Nanobody variants against a bacterial putative pre-16S rRNA nuclease

The target is a putative pre-16S rRNA nuclease from bacteria: MIKTVLGFDFGTKYIGVAVGYTSPLMAQPLTSLIAQKGEPPWKEIDTLIKTWSPDALIVGMPLNMDGSEQPMTQSAGLFSENLKQRFHLPIFAVDERLTTIEARARLFSSGGYKALQKKAIDSVSAQLIVEMWLESTRYE

The starting binder is a nanobody, numbered sequentially along its chain: QLQLVESGGGLVQAGGSMRLSCAASRNIRNRQMGWHRQAPGKQRELVAKIDIFGTDYADSVKGRFTISRDNTKNTVYLQMNSLKVEDTAVYYCAAQGLLKQENYWGQGTQVTVSS

Structure prediction before any mutation:
Amino acid sequence: MIKTVLGFDFGTKYIGVAVGYTSPLMAQPLTSLIAQKGEPPWKEIDTLIKTWSPDALIVGMPLNMDGSEQPMTQSAGLFSENLKQRFHLPIFAVDERLTTIEARARLFSSGGYKALQKKAIDSVSAQLIVEMWLESTRYE
Amino acid sequence: QLQLVESGGGLVQAGGSMRLSCAASRNIRNRQMGWHRQAPGKQRELVAKIDIFGTDYADSVKGRFTISRDNTKNTVYLQMNSLKVEDTAVYYCAAQGLLKQENYWGQGTQVTVSS
Repeated sequence: MIKTVLGFDFGTKYIGVAVGYTSPLMAQPLTSLIAQKGEPPWKEIDTLIKTWSPDALIVGMPLNMDGSEQPMTQSAGLFSENLKQRFHLPIFAVDERLTTIEARARLFSSGGYKALQKKAIDSVSAQLIVEMWLESTRYE
Repeated sequence: QLQLVESGGGLVQAGGSMRLSCAASRNIRNRQMGWHRQAPGKQRELVAKIDIFGTDYADSVKGRFTISRDNTKNTVYLQMNSLKVEDTAVYYCAAQGLLKQENYWGQGTQVTVSS
């Protein structure tokens, strides 16, 4: 049974990270990782997984990219496959289309323009991804 | 609880077409969904699956069957074309479990393809 999850807001430069719990349902932002030229920092990710001992991993997927190929969708898919192969944990995907907008709004509400730091935005976006996944579990 | 109800099955002539529907009682936007089938005397087999990464099909149905979904209606479809007698089976909708790692199943709908 899944009790603890880590959520990722994948980006080619930055990866937001959050932790989630299923009892009670809650999520907390953790950090933002730096990806070098699209290569995720696998050692830092391994450290997070060892620290938090998640039962599953959640990845946000940018499904509604406008007017172009969907390279970010493909990159997030590859990231998800790499997570699966490296850590052998269940992987779940979440439609993350509006999480950055909501993350900015949440941070501004709590601390104005000073709260809108990139690292905070990324980690709150990951928190929203985890919250969306947790909401899907409410009726199980 | 997540509930799944299949519909659209019935009798069809070989070479014909049929569309199955699976209505979900809850939001399925972030779930892997699938169709399985069980012919008499055989084990249940995966026919098609759809998730946020895309679709996948059993070799026996590629090019003939199409899985799709409408998240606003919480419904998954299986469009079956060029039906063959060997496609005769009970077809089950499946939804990926999140916490328990077990599938949720519908009751099934019979598809019978006559020659």

All structures and effects on binding are computed estimates, and none has been tested by experiment.

Trial 1 makes G97N in binder CDR3, where the glycine only grazes target F92 and E140. Should this mutation be made, recognition of the target is predicted to continue essentially unaltered. The asparagine makes the same marginal contacts. Binder L99 trades a backbone hydrogen bond to target E140 for packing, binder Y104 gains a hydrogen bond to E140, and binder L2 loses its backbone bond to target Y139. These shifts may offset one another, and the start remains the running best.

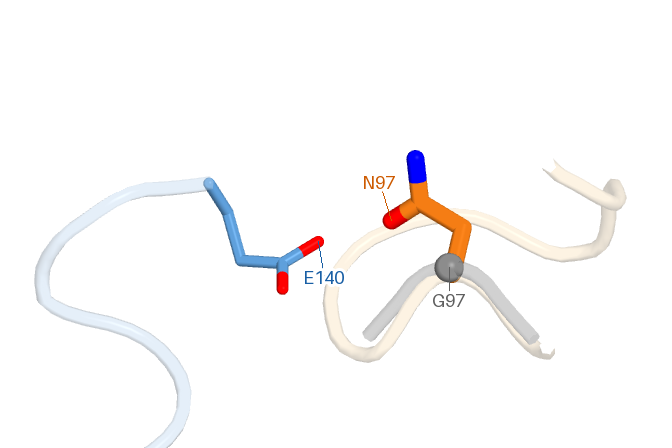
G97N is shown beside target E140, with the old residue gray, the new side chain orange and the target blue. Dashes in these pictures mark polar contacts in a single prediction; the text counts only contacts that most of the models share.

Trial 2 makes I52L in CDR2, where the isoleucine rests against target M61, L63, A93, V94 and D95. Predicted binding after this mutation improves. Leucine keeps these partners except L63, while binder F53 gains contact with target I91 and binder K100 with target M1. Moving the side-chain branch away from the backbone may let the loop settle better on this largely nonpolar patch. I52L is carried forward.

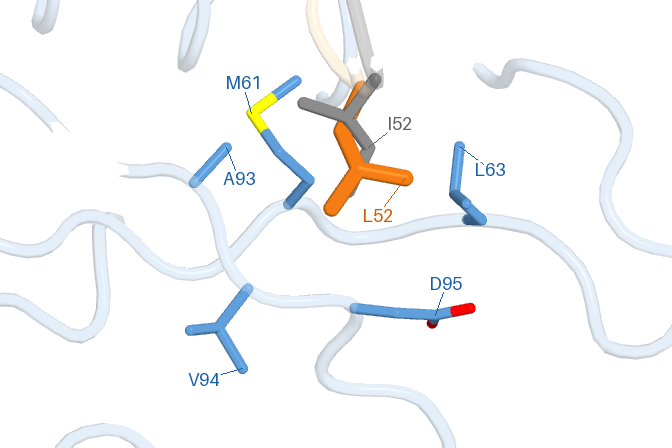
I52L is shown with target M61, L63, A93, V94 and D95.

Trial 3 combines N30H in CDR1 with F53Y in CDR2. The asparagine touches target V94 and hydrogen-bonds to the D95 backbone, and the phenylalanine lies against target M61, G77, S80, I91 and A93. Binding under this pair is predicted to be severely impaired, and neither mutation is kept. The variant cannot be placed reliably on the target. A lost hydrogen bond or a poorly accommodated hydroxyl could contribute, but the trial does not separate them.

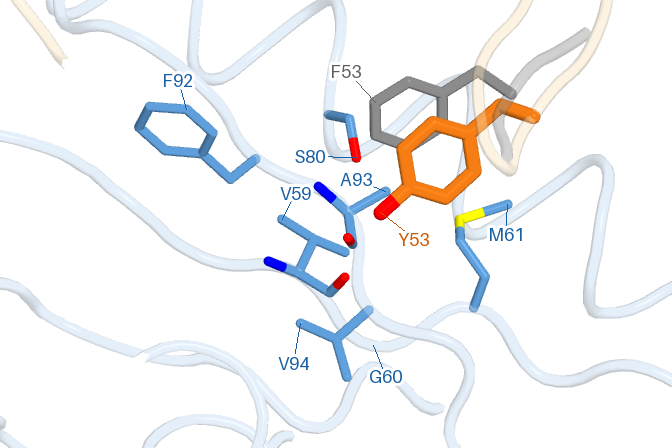
F53Y, overlaid on the earlier design's pose, is shown among target residues including M61, S80, F92 and A93.

Trial 4 makes Q32P in CDR1, at a glutamine with no persistent target contact. Should proline be introduced here, recognition is expected to deteriorate sharply. No dependable binding orientation emerges, so contacts cannot explain the result. Proline restricts the backbone and may alter the loop unfavorably in this particular sequence. The running best is unchanged.

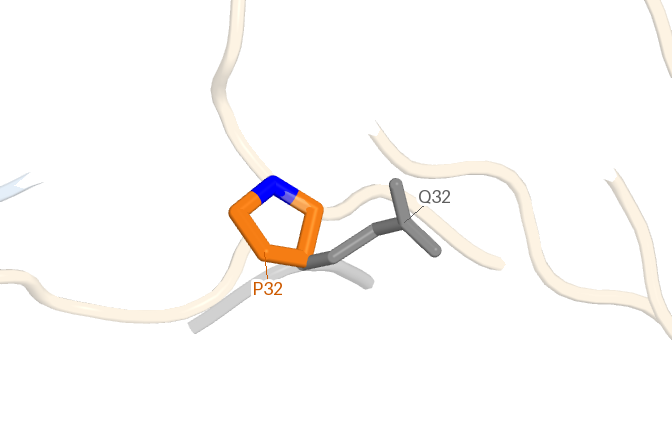
Q32P is shown with no target residue near enough to draw.

Trial 5 makes G97N on the design carrying I52L, where the CDR3 glycine again lightly brushes target F92 and E140. Modeled binding after the mutation remains comparable, and it is not retained. The asparagine stays at the margin of both residues. Binder L99 again exchanges its hydrogen bond to target E140 for packing, binder Y104 bonds to E140, and binder L98 loses target W133. Gains and losses plausibly cancel.

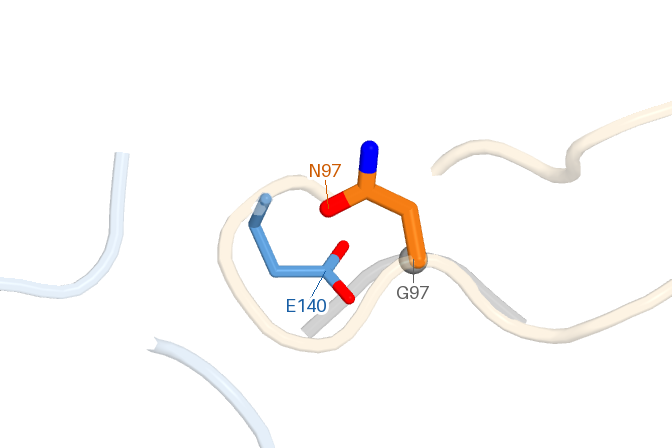
G97N is shown next to target E140.

Trial 6 pairs Q32P in CDR1 with K100T in CDR3. The glutamine has no lasting partner, and the lysine leans on target M1. Binding under these mutations is predicted to improve, and both enter the running best. Proline now meets target F92, while threonine only skims target M1 and E140. Binder F53 also reaches target F92 and leaves G77. Because Q32P alone fares badly on the same background, K100T appears to make the proline acceptable. The contacts do not show how, and K100T is not tested alone.

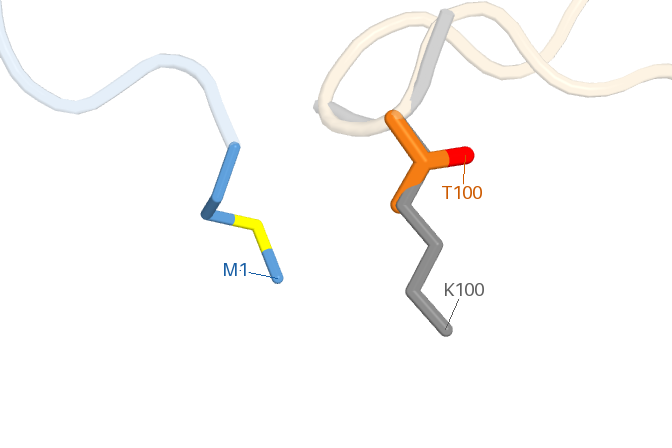
K100T is shown with target M1.

Trial 7 makes L98S and Y104N in CDR3. The leucine sits against target F92, W133, S136 and T137, with a backbone hydrogen bond to E140, and the tyrosine also touches target E140. Should both be replaced, recognition is predicted to deteriorate greatly. The modeled placement becomes uncertain. Smaller polar side chains probably give up useful packing, particularly beside the target's aromatic rings, although neither mutation can be blamed individually. Both are dropped.

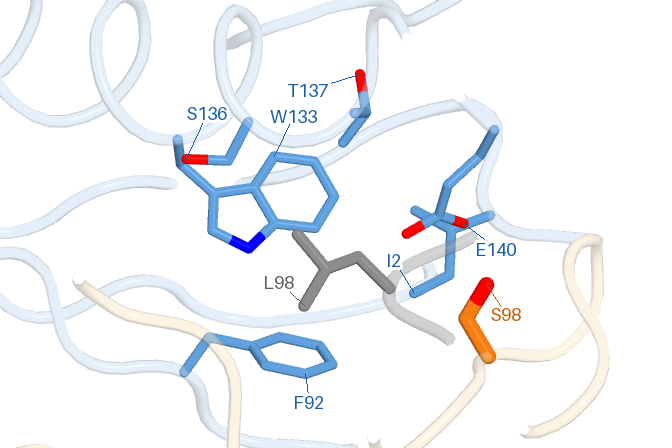
L98S, overlaid on the earlier design's pose, is shown with target I2, F92, W133, S136, T137 and E140.

Trial 8 makes L99T in CDR3. The leucine contacts target T22, T137 and E140, and its backbone hydrogen-bonds to target I2 and E140. Computed binding after the mutation deteriorates. Threonine preserves the backbone bonds and the T137 contact and adds a hydrogen bond to E140, but no longer packs against T22 or E140. Binder R31 and Q101 gain packing with target E140 and I2, respectively. The larger nonpolar surface of leucine seems worth more than these additions, and L99 stays.

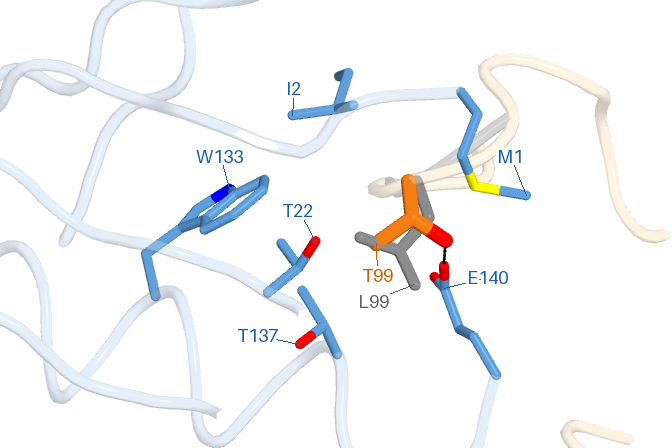
L99T is shown with target M1, I2, T22, W133, T137 and E140.

Trial 9 makes N30F in CDR1, replacing the asparagine that touches target V94 and bonds to the D95 backbone. Binding under N30F is predicted to be impaired. The ring reaches target V94, D95 and M132 but supplies no hydrogen bond. Neighboring binder R29 loses its packing and salt bridge with target D95, though it also escapes the like charge of target R97. The lost polar interactions probably outweigh the added surface, and the mutation is set aside.

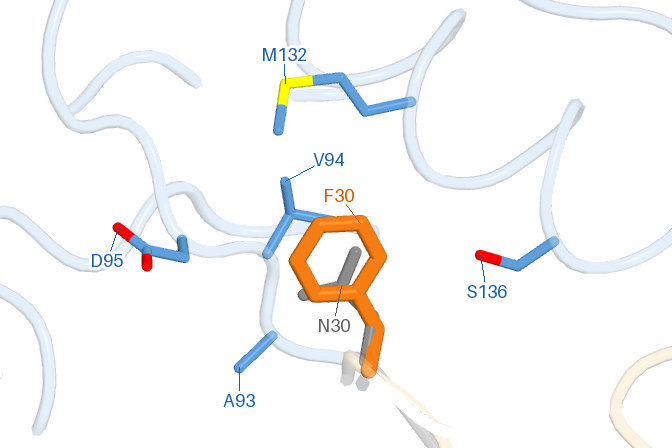
N30F is shown with target A93, V94, D95, M132 and S136.

Trial 10 makes G97N on the design carrying I52L, Q32P and K100T, where the CDR3 glycine has only a glancing contact with target E140. Should the mutation be made here, recognition is expected to improve. The asparagine now packs against E140, with no other contact changes. Earlier mutations may have positioned the loop so that this side chain can reach the target, which would account for its neutrality in trials 1 and 5. G97N joins the running best.

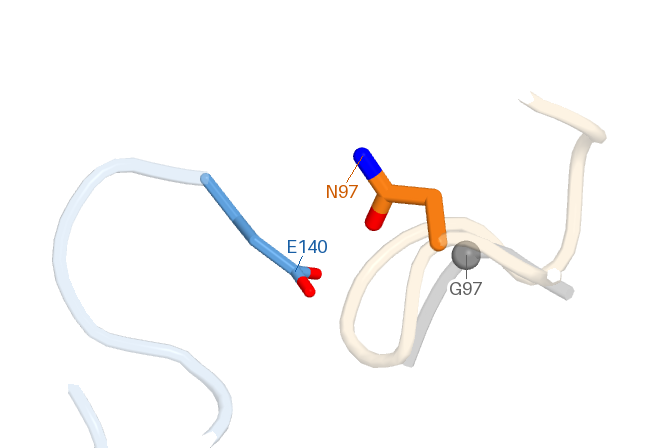
G97N is shown alongside target E140.

Trial 11 combines L99D and Y104N in CDR3. The leucine lies against target M1, T22, T137 and E140 and pairs with the I2 backbone, while the tyrosine scarcely reaches target E140. Predicted binding after these mutations deteriorates sharply, and the running best stands. The model yields no trustworthy arrangement of the complex. Aspartate would remove nonpolar surface and bring a negative charge near target E140, a plausible penalty, though Y104N may also contribute.

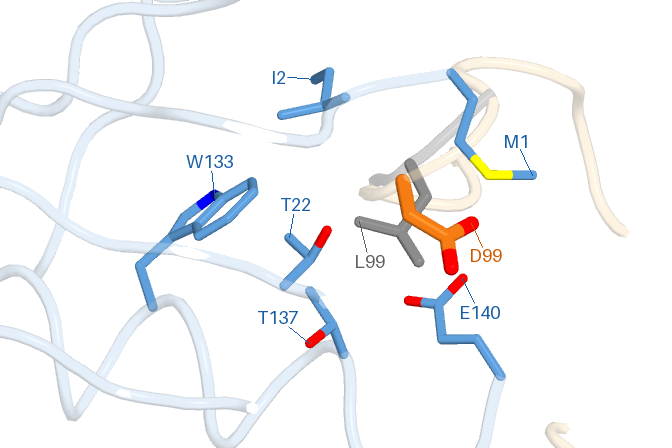
L99D is shown with target M1, I2, T22, W133, T137 and E140.

Trial 12 makes N30I in CDR1 and Q101I in CDR3. The asparagine engages target V94 and the D95 backbone, and the glutamine rests on target P90. Binding under the pair is computed to be impaired, so neither is kept. Binder I30 touches target V94, W133 and S136, and binder I101 touches target I2, P90 and F92. However, the hydrogen bond to D95 disappears, binder R31 loses its bond to target S136, and binder L98 loses target W133. As in trial 9, extra nonpolar contact may be a poor exchange for polar anchoring, but the two mutations are not separated.

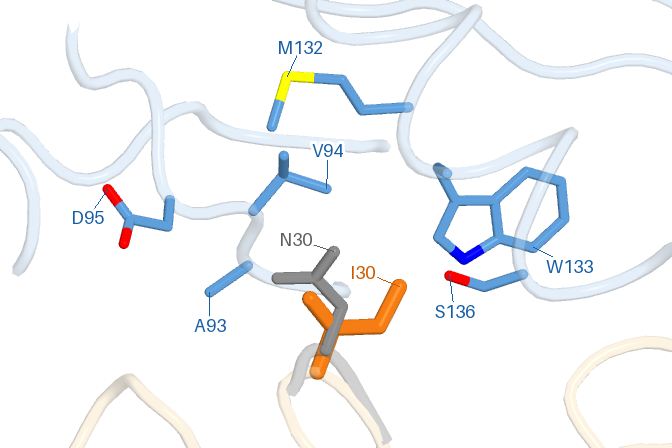
N30I is shown with target A93, V94, D95, M132, W133 and S136.

Trial 13 makes F53Y alone in CDR2, where the ring contacts target M61, S80, I91, F92 and A93. Should the hydroxyl be added, recognition is predicted to deteriorate. Tyrosine keeps M61, S80 and A93 and forms a hydrogen bond to S80, but loses I91 and F92. Accommodating the hydroxyl probably draws the ring away from this target strand. Phenylalanine is retained.

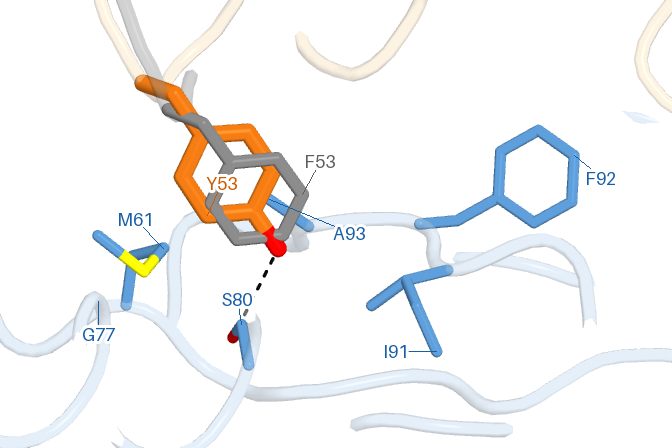
F53Y is shown with target M61, G77, S80, I91, F92 and A93.

Trial 14 makes L52I, restoring the starting CDR2 residue where leucine now touches target A93, V94 and D95. Modeled binding after this reversal deteriorates, and leucine stays. Isoleucine keeps those partners and adds target M61, so the contacts alone do not explain the decline. Together with trial 2, the result suggests that side-chain shape matters more here than breadth of contact.

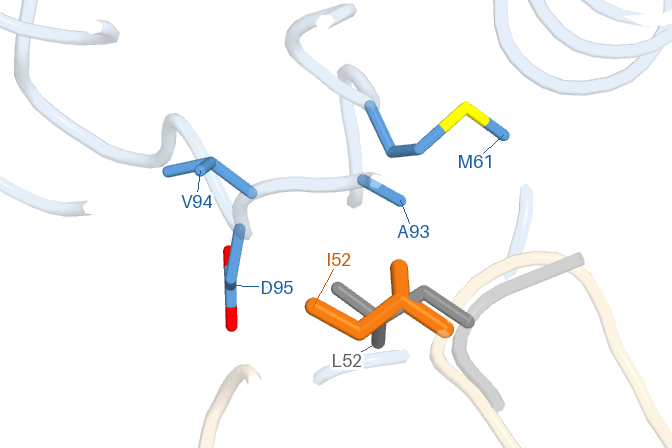
L52I is shown with target M61, A93, V94 and D95.

Trial 15 makes L98I in CDR3, where leucine nestles against target F92, W133, S136, T137 and E140 and bonds to E140 through its backbone. Binding under L98I is predicted to be severely impaired, and the mutation is not kept. Isoleucine loses only the packing against E140, which hardly explains so large an effect. Branching next to the backbone may suit this site or the loop conformation poorly.

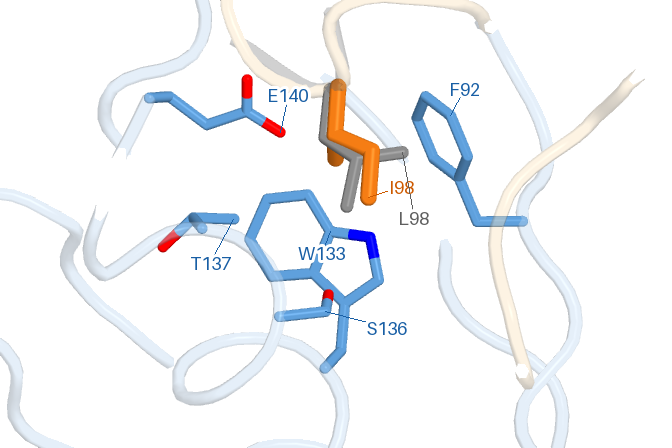
L98I is shown with target F92, W133, S136, T137 and E140.

The best design overall comes from trial 10 and carries Q32P, I52L, G97N and K100T. Its predicted binding is far better than that of the start, and its interface is modeled with moderate confidence. Its sequence is: QLQLVESGGGLVQAGGSMRLSCAASRNIRNRPMGWHRQAPGKQRELVAKIDLFGTDYADSVKGRFTISRDNTKNTVYLQMNSLKVEDTAVYYCAAQNLLTQENYWGQGTQVTVSS

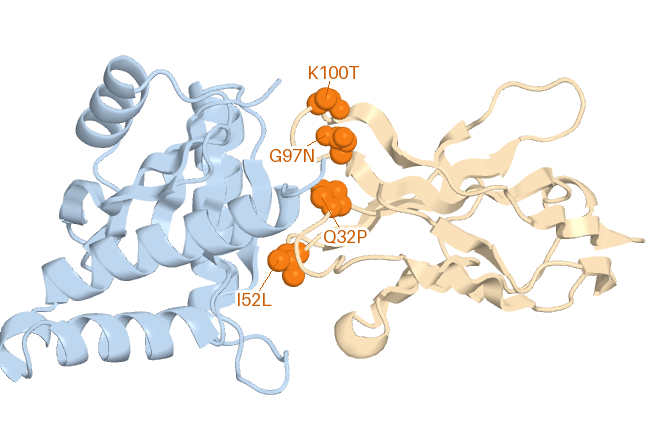
The final complex is shown with the target pale blue, the binder pale orange and the side chains that differ from the start as orange spheres.

Against this target, the predictions favor nonpolar side chains of particular shapes. In binder CDR2, leucine at 52 and phenylalanine at 53 cover the target strand from I91 to D95 and nearby M61. In CDR3, leucine at 98 spans target F92 and the helix bearing W133 and T137, while leucine at 99 meets target T22 and T137 and pairs with the I2 backbone. Polar contacts complete the interface: asparagine at binder position 30 bonds to the target D95 backbone, and binder R31, which is never varied, forms a salt bridge with target E140. Proline at binder position 32 is favored only alongside threonine at 100, and asparagine at 97 only once that pair is present.

The predictions disfavor isoleucine at binder positions 52 and 98, threonine at 99, tyrosine at 53 and phenylalanine at 30. Serine at 98, aspartate at 99, asparagine at 104, isoleucine at 101 and histidine or isoleucine at 30 are also suspect, although they appear only in paired mutations. An added hydrogen bond tends not to improve predicted binding when it costs existing nonpolar packing.